# A nanobody against a bacterial N-acetyl transferase

The target, a bacterial N-acetyl transferase: MRDNDDGSGPERRGRRIGWPNKAYGTNERKRGNGMAYTYRPATEADVQALTDIYNAAVIEGGSSADTTPRTVEQRRAWLESHREPYAVFVTEADGDDGNREVVGFSALSVFYDRAGYDGVTDLAYYIAPGWRGRGVGTFTLSSLLDEARQRHMRKACGIIFADNAGSIALMRRFGFTQFGLMPAAATDSTGTMRDMSYWYLDL

The starting nanobody: QVQLVESGGGLVQAGGSLRLSCAASGFTFDPEYMYWYRQAPGKEREWVAAILVDKDRTEYADSVKGRFTISRDNAKNTVYLQMNSLKPEDTAVYYCYVMGLRTYWGQGTQVTVSA

The site centered on a target helix carrying Asp52, Ala56, Ile59 and Glu60. Beside it lay a helical turn from Pro129 to Trp131 and an acidic stretch including Asp97 and Glu101. The nanobody met this surface with all three CDR loops and part of its framework. Numbering is sequential along each chain and follows no antibody scheme.

All structures here were computed, and every statement about binding is a prediction drawn from a modeled interface, not a measurement. Each variant was built on the running best and compared with it.

## CDR3 and the neighboring loops

The first substitution was L101W in CDR3. The binder's Leu101 lay against the target's Trp131 and Arg134, with a backbone hydrogen bond to Trp131. Predicted affinity decreased sharply, and the variant could not be placed reliably on the target. The double ring of tryptophan may have been too large for this spot.

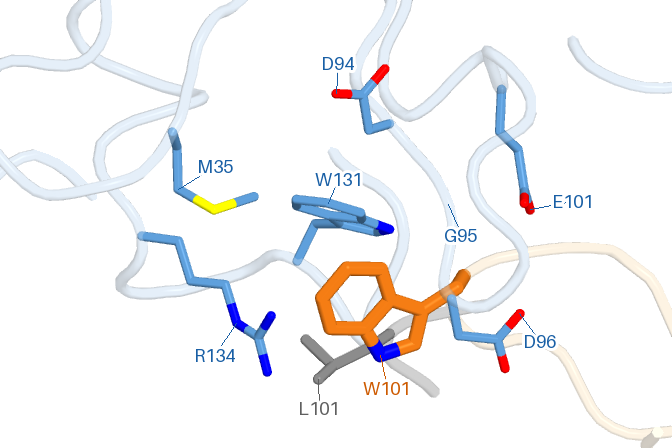
L101W near the target's Trp131 and Arg134, with the old side chain gray, the new one orange and target residues blue. The close-ups each come from a single predicted structure, whose polar contacts are dashed; the discussion ignores those that don't recur across predictions.

Y33F, L52V and M99W came together, one in each CDR. The binder's Tyr33 hydrogen-bonded to the target's Glu60 and Arg132 and touched Pro129, Leu52 rested on Glu60, and Met99 lay among Ile53, Ala56 and Pro129. This variant ranked far worse, with no trustworthy model of the complex. A rigid indole might crowd the space a flexible methionine had filled, but no one substitution could be blamed.

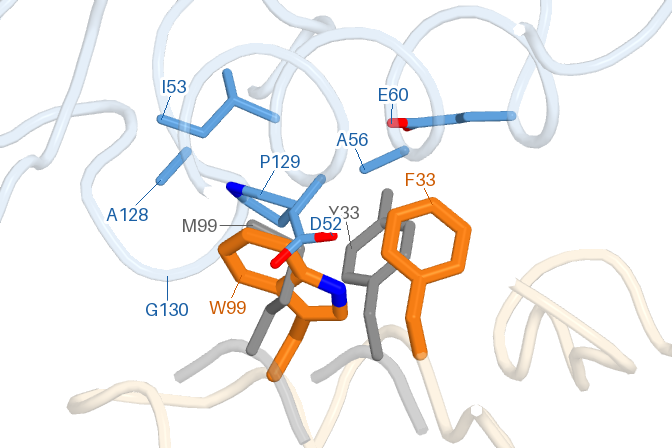
M99W and Y33F beside the target's Ile53, Ala56, Glu60 and Pro129.

Another variant combined Y33I, D56G and M99L. The binder's Tyr33 and Met99 both bridged the target's helix and Pro129, while its Asp56 had no consistent contact. Predicted binding was greatly reduced, and the binding geometry became uncertain. Shorter, branched side chains may have spanned that gap poorly, though the glycine could also have loosened CDR2.

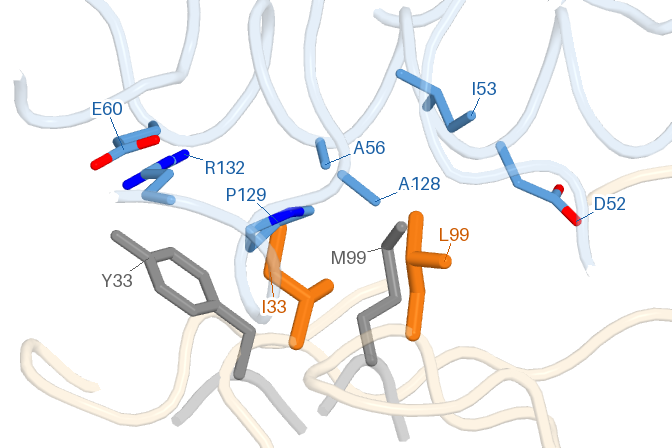
M99L and Y33I with the target's Ile53, Ala56, Glu60, Pro129 and Arg132.

Y97T and R102H altered CDR3, where Tyr97 leaned on the target's Asp52 and Arg102 formed salt bridges with the target's Asp97 and Glu101. The pair was predicted to be very harmful, and no dependable complex emerged. Threonine is much shorter than tyrosine, and histidine is mostly uncharged at neutral pH, so either loss could have mattered.

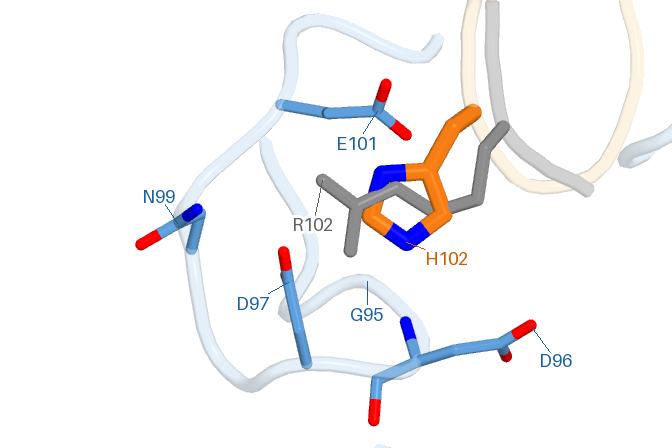
R102H facing the target's Asp97, Asn99 and Glu101.

Y35K replaced a CDR1 ring that sat against the target's Ile59. It was predicted to diminish binding severely, leaving the nanobody's position in doubt. A charged amine is probably a poor partner for this hydrophobic part of the helix, where it would have to shed water.

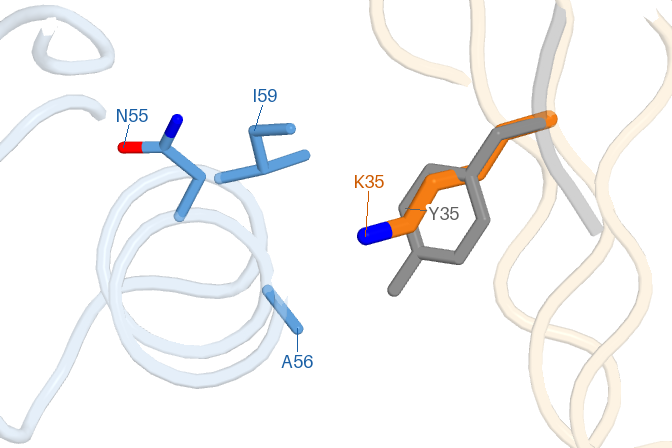
Y35K laid onto the earlier design's pose, near the target's Asn55, Ala56 and Ile59.

K55H, M99W and R102L were then combined. The binder's Lys55 paired with the target's Glu60, Arg102 with Asp97 and Glu101, and Met99 touched Ile53, Ala56 and Pro129. Predicted affinity decreased steeply, again without a credible pose. Giving up positive charge against an acidic surface was one plausible cause and the bulky tryptophan another. The starting design remained the running best.

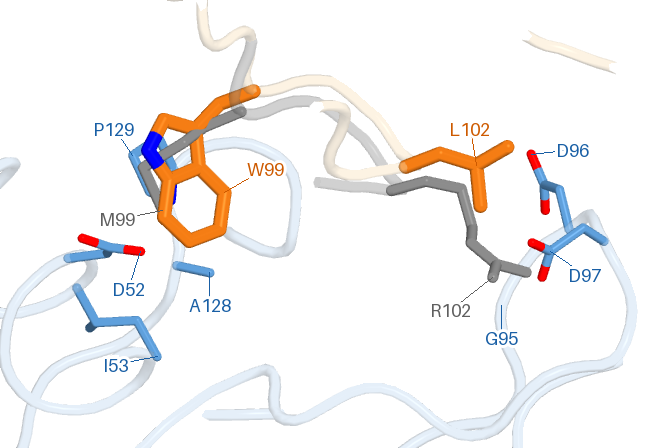
M99W and R102L with the target's Ile53, Asp97 and Pro129.

## The base of CDR3 and the side of CDR2

T103R changed a binder threonine that hydrogen-bonded to the target's Glu101 through both backbone and side chain. Predicted affinity increased greatly, and this variant became the running best. Arg103 kept the backbone bond, formed a salt bridge with Glu101, touched Ala49 and hydrogen-bonded to the backbone of the target's Val102. A long, positive side chain apparently suited this acidic corner, outweighing the contact that the binder's Leu101 lost with Arg134.

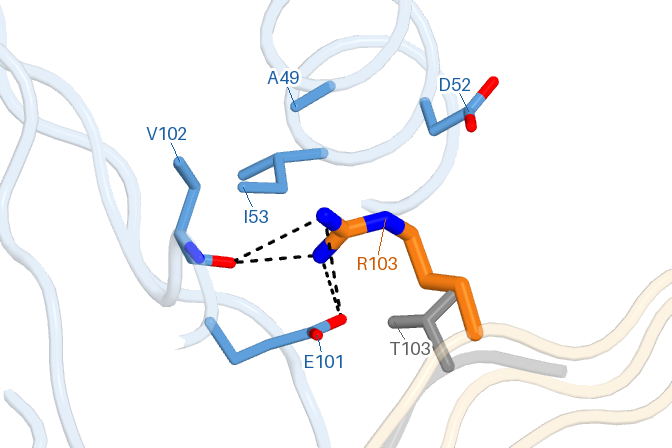
T103R among the target's Ala49, Asp52, Glu101 and Val102.

L52I rearranged the branching of a CDR2 side chain that rested on the target's Glu60. The variant ranked worse and was set aside. Ile52 still touched Glu60. Farther away, the binder's Arg103 gained a salt bridge with the target's Asp52, while Tyr97 lost contact with that aspartate. This exchange did not clearly explain the decline.

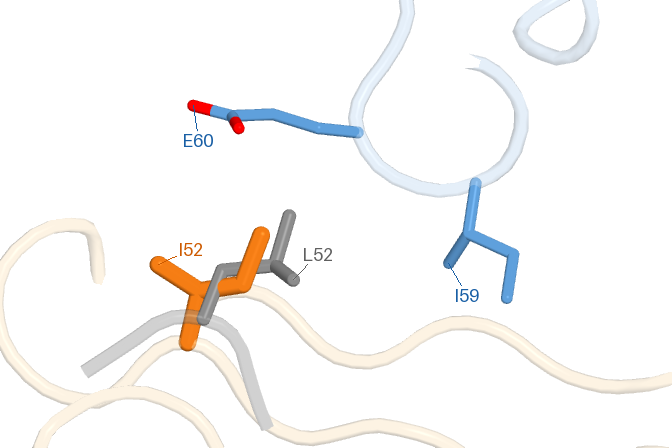
L52I next to the target's Ile59 and Glu60.

L52I was tried again with Y97F, which took the hydroxyl off the binder ring lying against the target's Asp52. Predicted binding was improved, and both substitutions entered the running best. Ile52 stayed on Glu60. Arg103 again paired with Asp52, giving up its bond to the target's Val102, but this time the ring at 97 also kept its contact. Since L52I alone had ranked worse, the gain pointed to Y97F, at least alongside Ile52. Perhaps the smaller ring shared Asp52 more easily with the arginine.

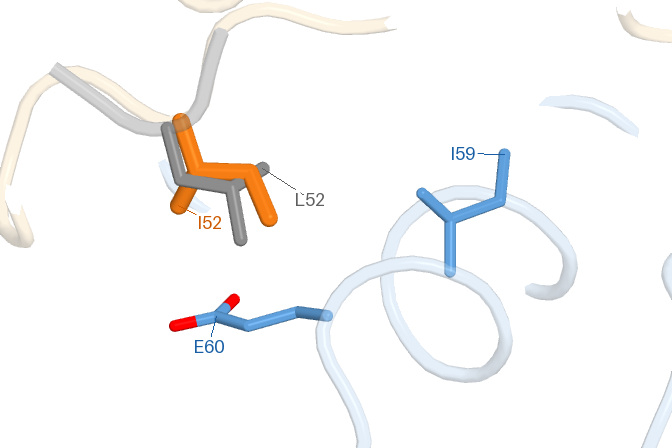
L52I, from the variant also carrying Y97F, beside the target's Ile59 and Glu60.

## Between the target's helix and Pro129

Y33I, R57N and R102N formed the next variant. In the running best, Tyr33 touched the target's Pro129 and hydrogen-bonded to Arg132, Arg57 bonded to the backbone of Glu60, and Arg102 paired with Asp97 and Glu101. The set was predicted to diminish binding greatly. Ile33 touched only Glu60, Asn57 made no lasting contact, and the binder's Lys55 lost its salt bridge. Asn102 hydrogen-bonded to the target's Glu101 and the backbone of Asp96, but neutral bonds probably could not replace charge pairing. The individual costs could not be separated.

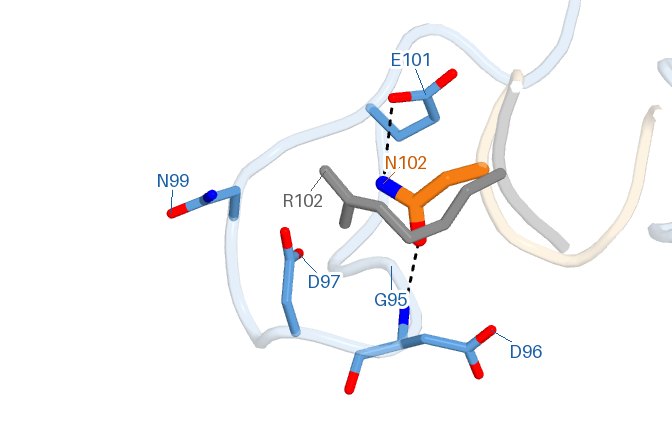
R102N near the target's Gly95, Asp96, Asp97 and Glu101.

Y33I was also combined with F97Y and M99L. Besides the ring of Tyr33 on the target's Pro129, this affected Phe97 on Asp52 and Met99 along Asp52, Ile53, Ala56 and Pro129. The result ranked far worse. Ile33 again reached only Glu60, and Tyr97 merely grazed Asp52. Leu99 touched Ala128 and Pro129 but left the helix, and the binder's Arg102 lost its salt bridge to Glu101. A weaker hold on the helix seemed the likely shared effect.

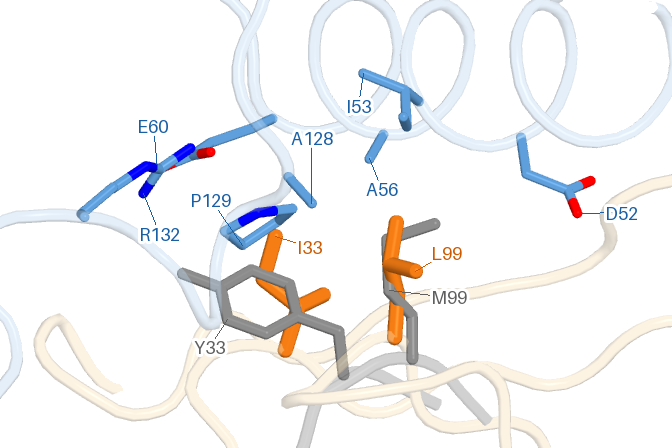
M99L and Y33I with the target's Asp52, Ile53, Ala56, Glu60, Ala128 and Pro129.

Y33F, Y35F and G100T followed. The binder's Tyr33 contacted the target's Pro129 and Arg132, Tyr35 lay on Ile59, and Gly100 only brushed Gly130 and Trp131. Together they were predicted to boost binding, and all three joined the running best. Phe33 lost the hydrogen bond but covered Ala56, Glu60 and Pro129, while Phe35 touched Ala56 as well as Ile59. Thr100 made little contact, and the binder's Glu32 settled against Pro129 and Gly130.

Without their hydroxyls, the rings may have fitted the nonpolar patch around Ala56 more closely, although no substitution was isolated. The result also suggested that the earlier loss with Y33F owed more to its companions, L52V and M99W.

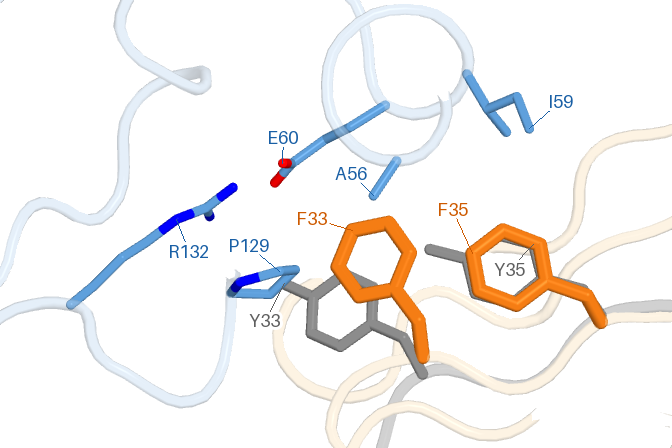
Y33F and Y35F over the target's Ala56, Ile59, Glu60 and Pro129.

F97V shortened the binder side chain resting on the target's Asp52. Predicted binding was sharply reduced. Val97 no longer reached the target consistently, and Met99 lost contact with Ala56. New hydrogen bonds from the binder's Tyr37 to Asp52 and Asn55 did not compensate. The position seemed to need the reach of a ring, consistent with the earlier variant containing Y97T.

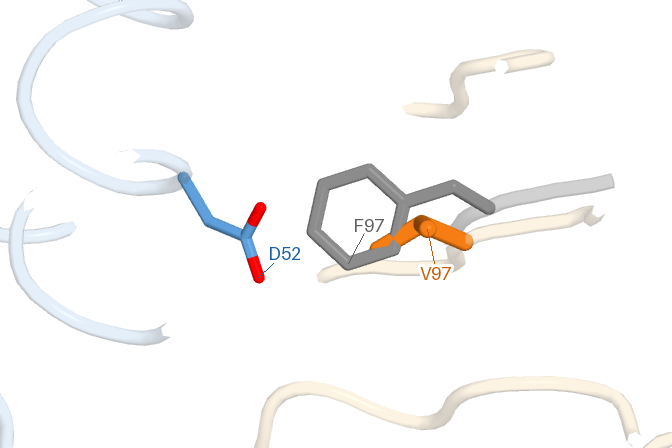
F97V opposite the target's Asp52.

## The Trp131 edge and the Glu60 flank

L101F returned to the CDR3 leucine that touched the target's Trp131 and bonded to it through the backbone. Predicted binding was essentially unchanged, so the running best kept leucine. Phe101 preserved both interactions and also reached the target's Arg16, Trp19, Gly130 and Arg134, yet the wider contact brought no evident benefit. This edge apparently had room for a phenyl ring, whereas tryptophan had fared badly in the starting design.

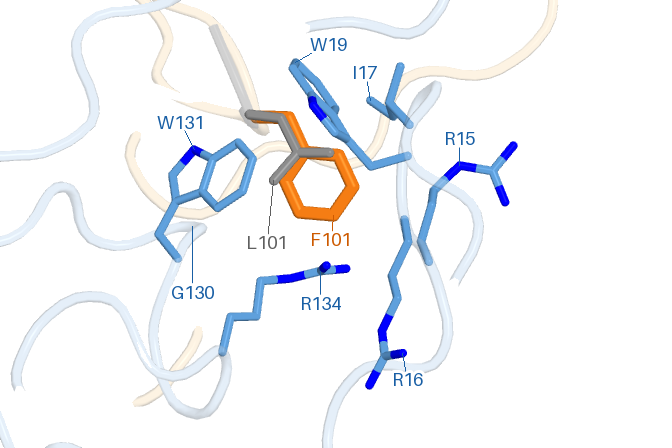
L101F among the target's Arg16, Trp19, Gly130, Trp131 and Arg134.

F33P replaced the CDR1 ring spanning the target's Ala56, Glu60 and Pro129. Predicted affinity decreased markedly. Pro33 made no stable contact, and the binder's Glu32 came away from Pro129 and Gly130. Proline probably left the space unfilled, and its constrained backbone may have distorted the loop as well.

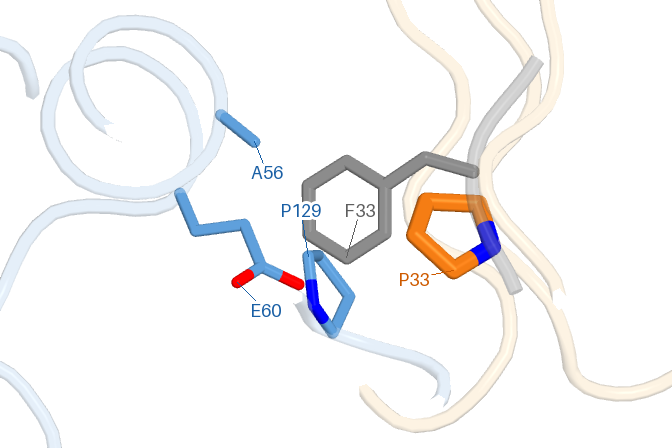
F33P with the target's Ala56, Glu60 and Pro129.

F33I and I52R changed that same ring and the CDR2 isoleucine resting on the target's Glu60. The pair was predicted to be strongly harmful. The nanobody shifted on the target, and Ile33 touched Ala56, Ile59 and Glu60 but not Pro129. Arg52 lay along Ile59 and Glu60, bonding to the latter's backbone without forming a salt bridge. The binder's Glu32 left Pro129 and moved near the like-charged Glu60. Either substitution could have driven the shift.

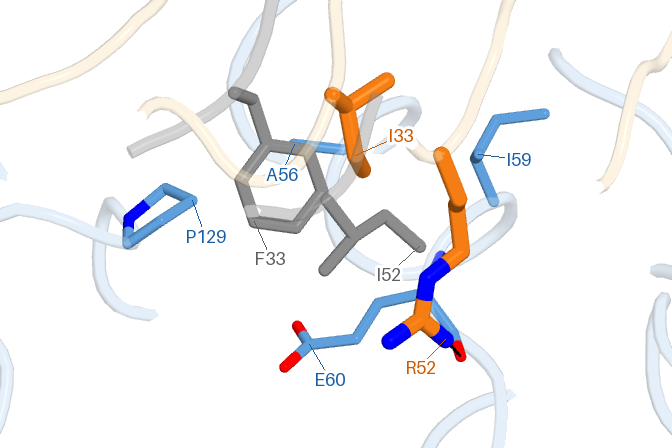
F33I and I52R near the target's Ala56, Ile59, Glu60 and Pro129.

T100I, L101P and R102T rewrote the tip of CDR3. Thr100 skimmed the target's Gly130, Leu101 held Trp131, and Arg102 paired with Asp97 and Glu101 while bonding to the backbone of Asn99. This variant ranked far worse. Ile100 scarcely met the target's Asp96. Pro101 touched Asp96, Gly130 and Trp131 but, having no amide hydrogen, lost the backbone bond. Thr102 hydrogen-bonded to Glu101 and the Asp96 backbone in place of the salt bridges. Either of these losses could have contributed.

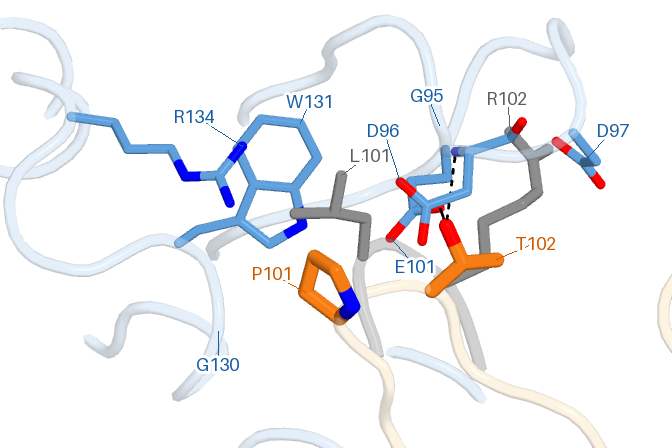
R102T and L101P with the target's Asp96, Asp97, Glu101, Gly130 and Trp131.

## What the target wants from a binder

The best design overall carried Y33F, Y35F, L52I, Y97F, G100T and T103R. It ranked far better than the start, and its interface was modeled with confidence.

Its sequence: QVQLVESGGGLVQAGGSLRLSCAASGFTFDPEFMFWYRQAPGKEREWVAAIIVDKDRTEYADSVKGRFTISRDNAKNTVYLQMNSLKPEDTAVYYCFVMTLRRYWGQGTQVTVSA

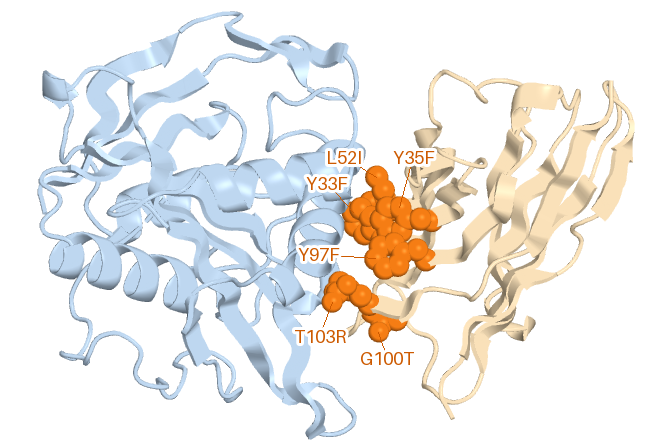
The whole final complex, with the target pale blue, the binder pale orange and the side chains that differ from the start as orange spheres.

The predictions favored positive charge against the target's acidic residues. The clearest case was the binder's Arg103, which ended up bridging Asp52 and Glu101. Arg102 against Asp97 and Glu101, and Lys55 and Arg57 at Glu60, also looked worth keeping, although they were only replaced in combinations.

Along the helix and Pro129, the predictions favored phenylalanines at binder positions 33, 35 and 97, with a flexible methionine at 99 and the framework's Trp47 against Ile59. At 101, leucine or phenylalanine served, each keeping the backbone bond to Trp131. Ile52 and Thr100 were carried along without evidence of a benefit of their own.

The predictions argued against lysine at 35, proline at 33, valine at 97 and tryptophan at 101. Every variant with isoleucine at 33, or without methionine at 99, also ranked far worse, though always with other substitutions present. Overall, the modeled site preferred nonpolar rings over the middle of the helix and long basic side chains reaching the carboxylates around it.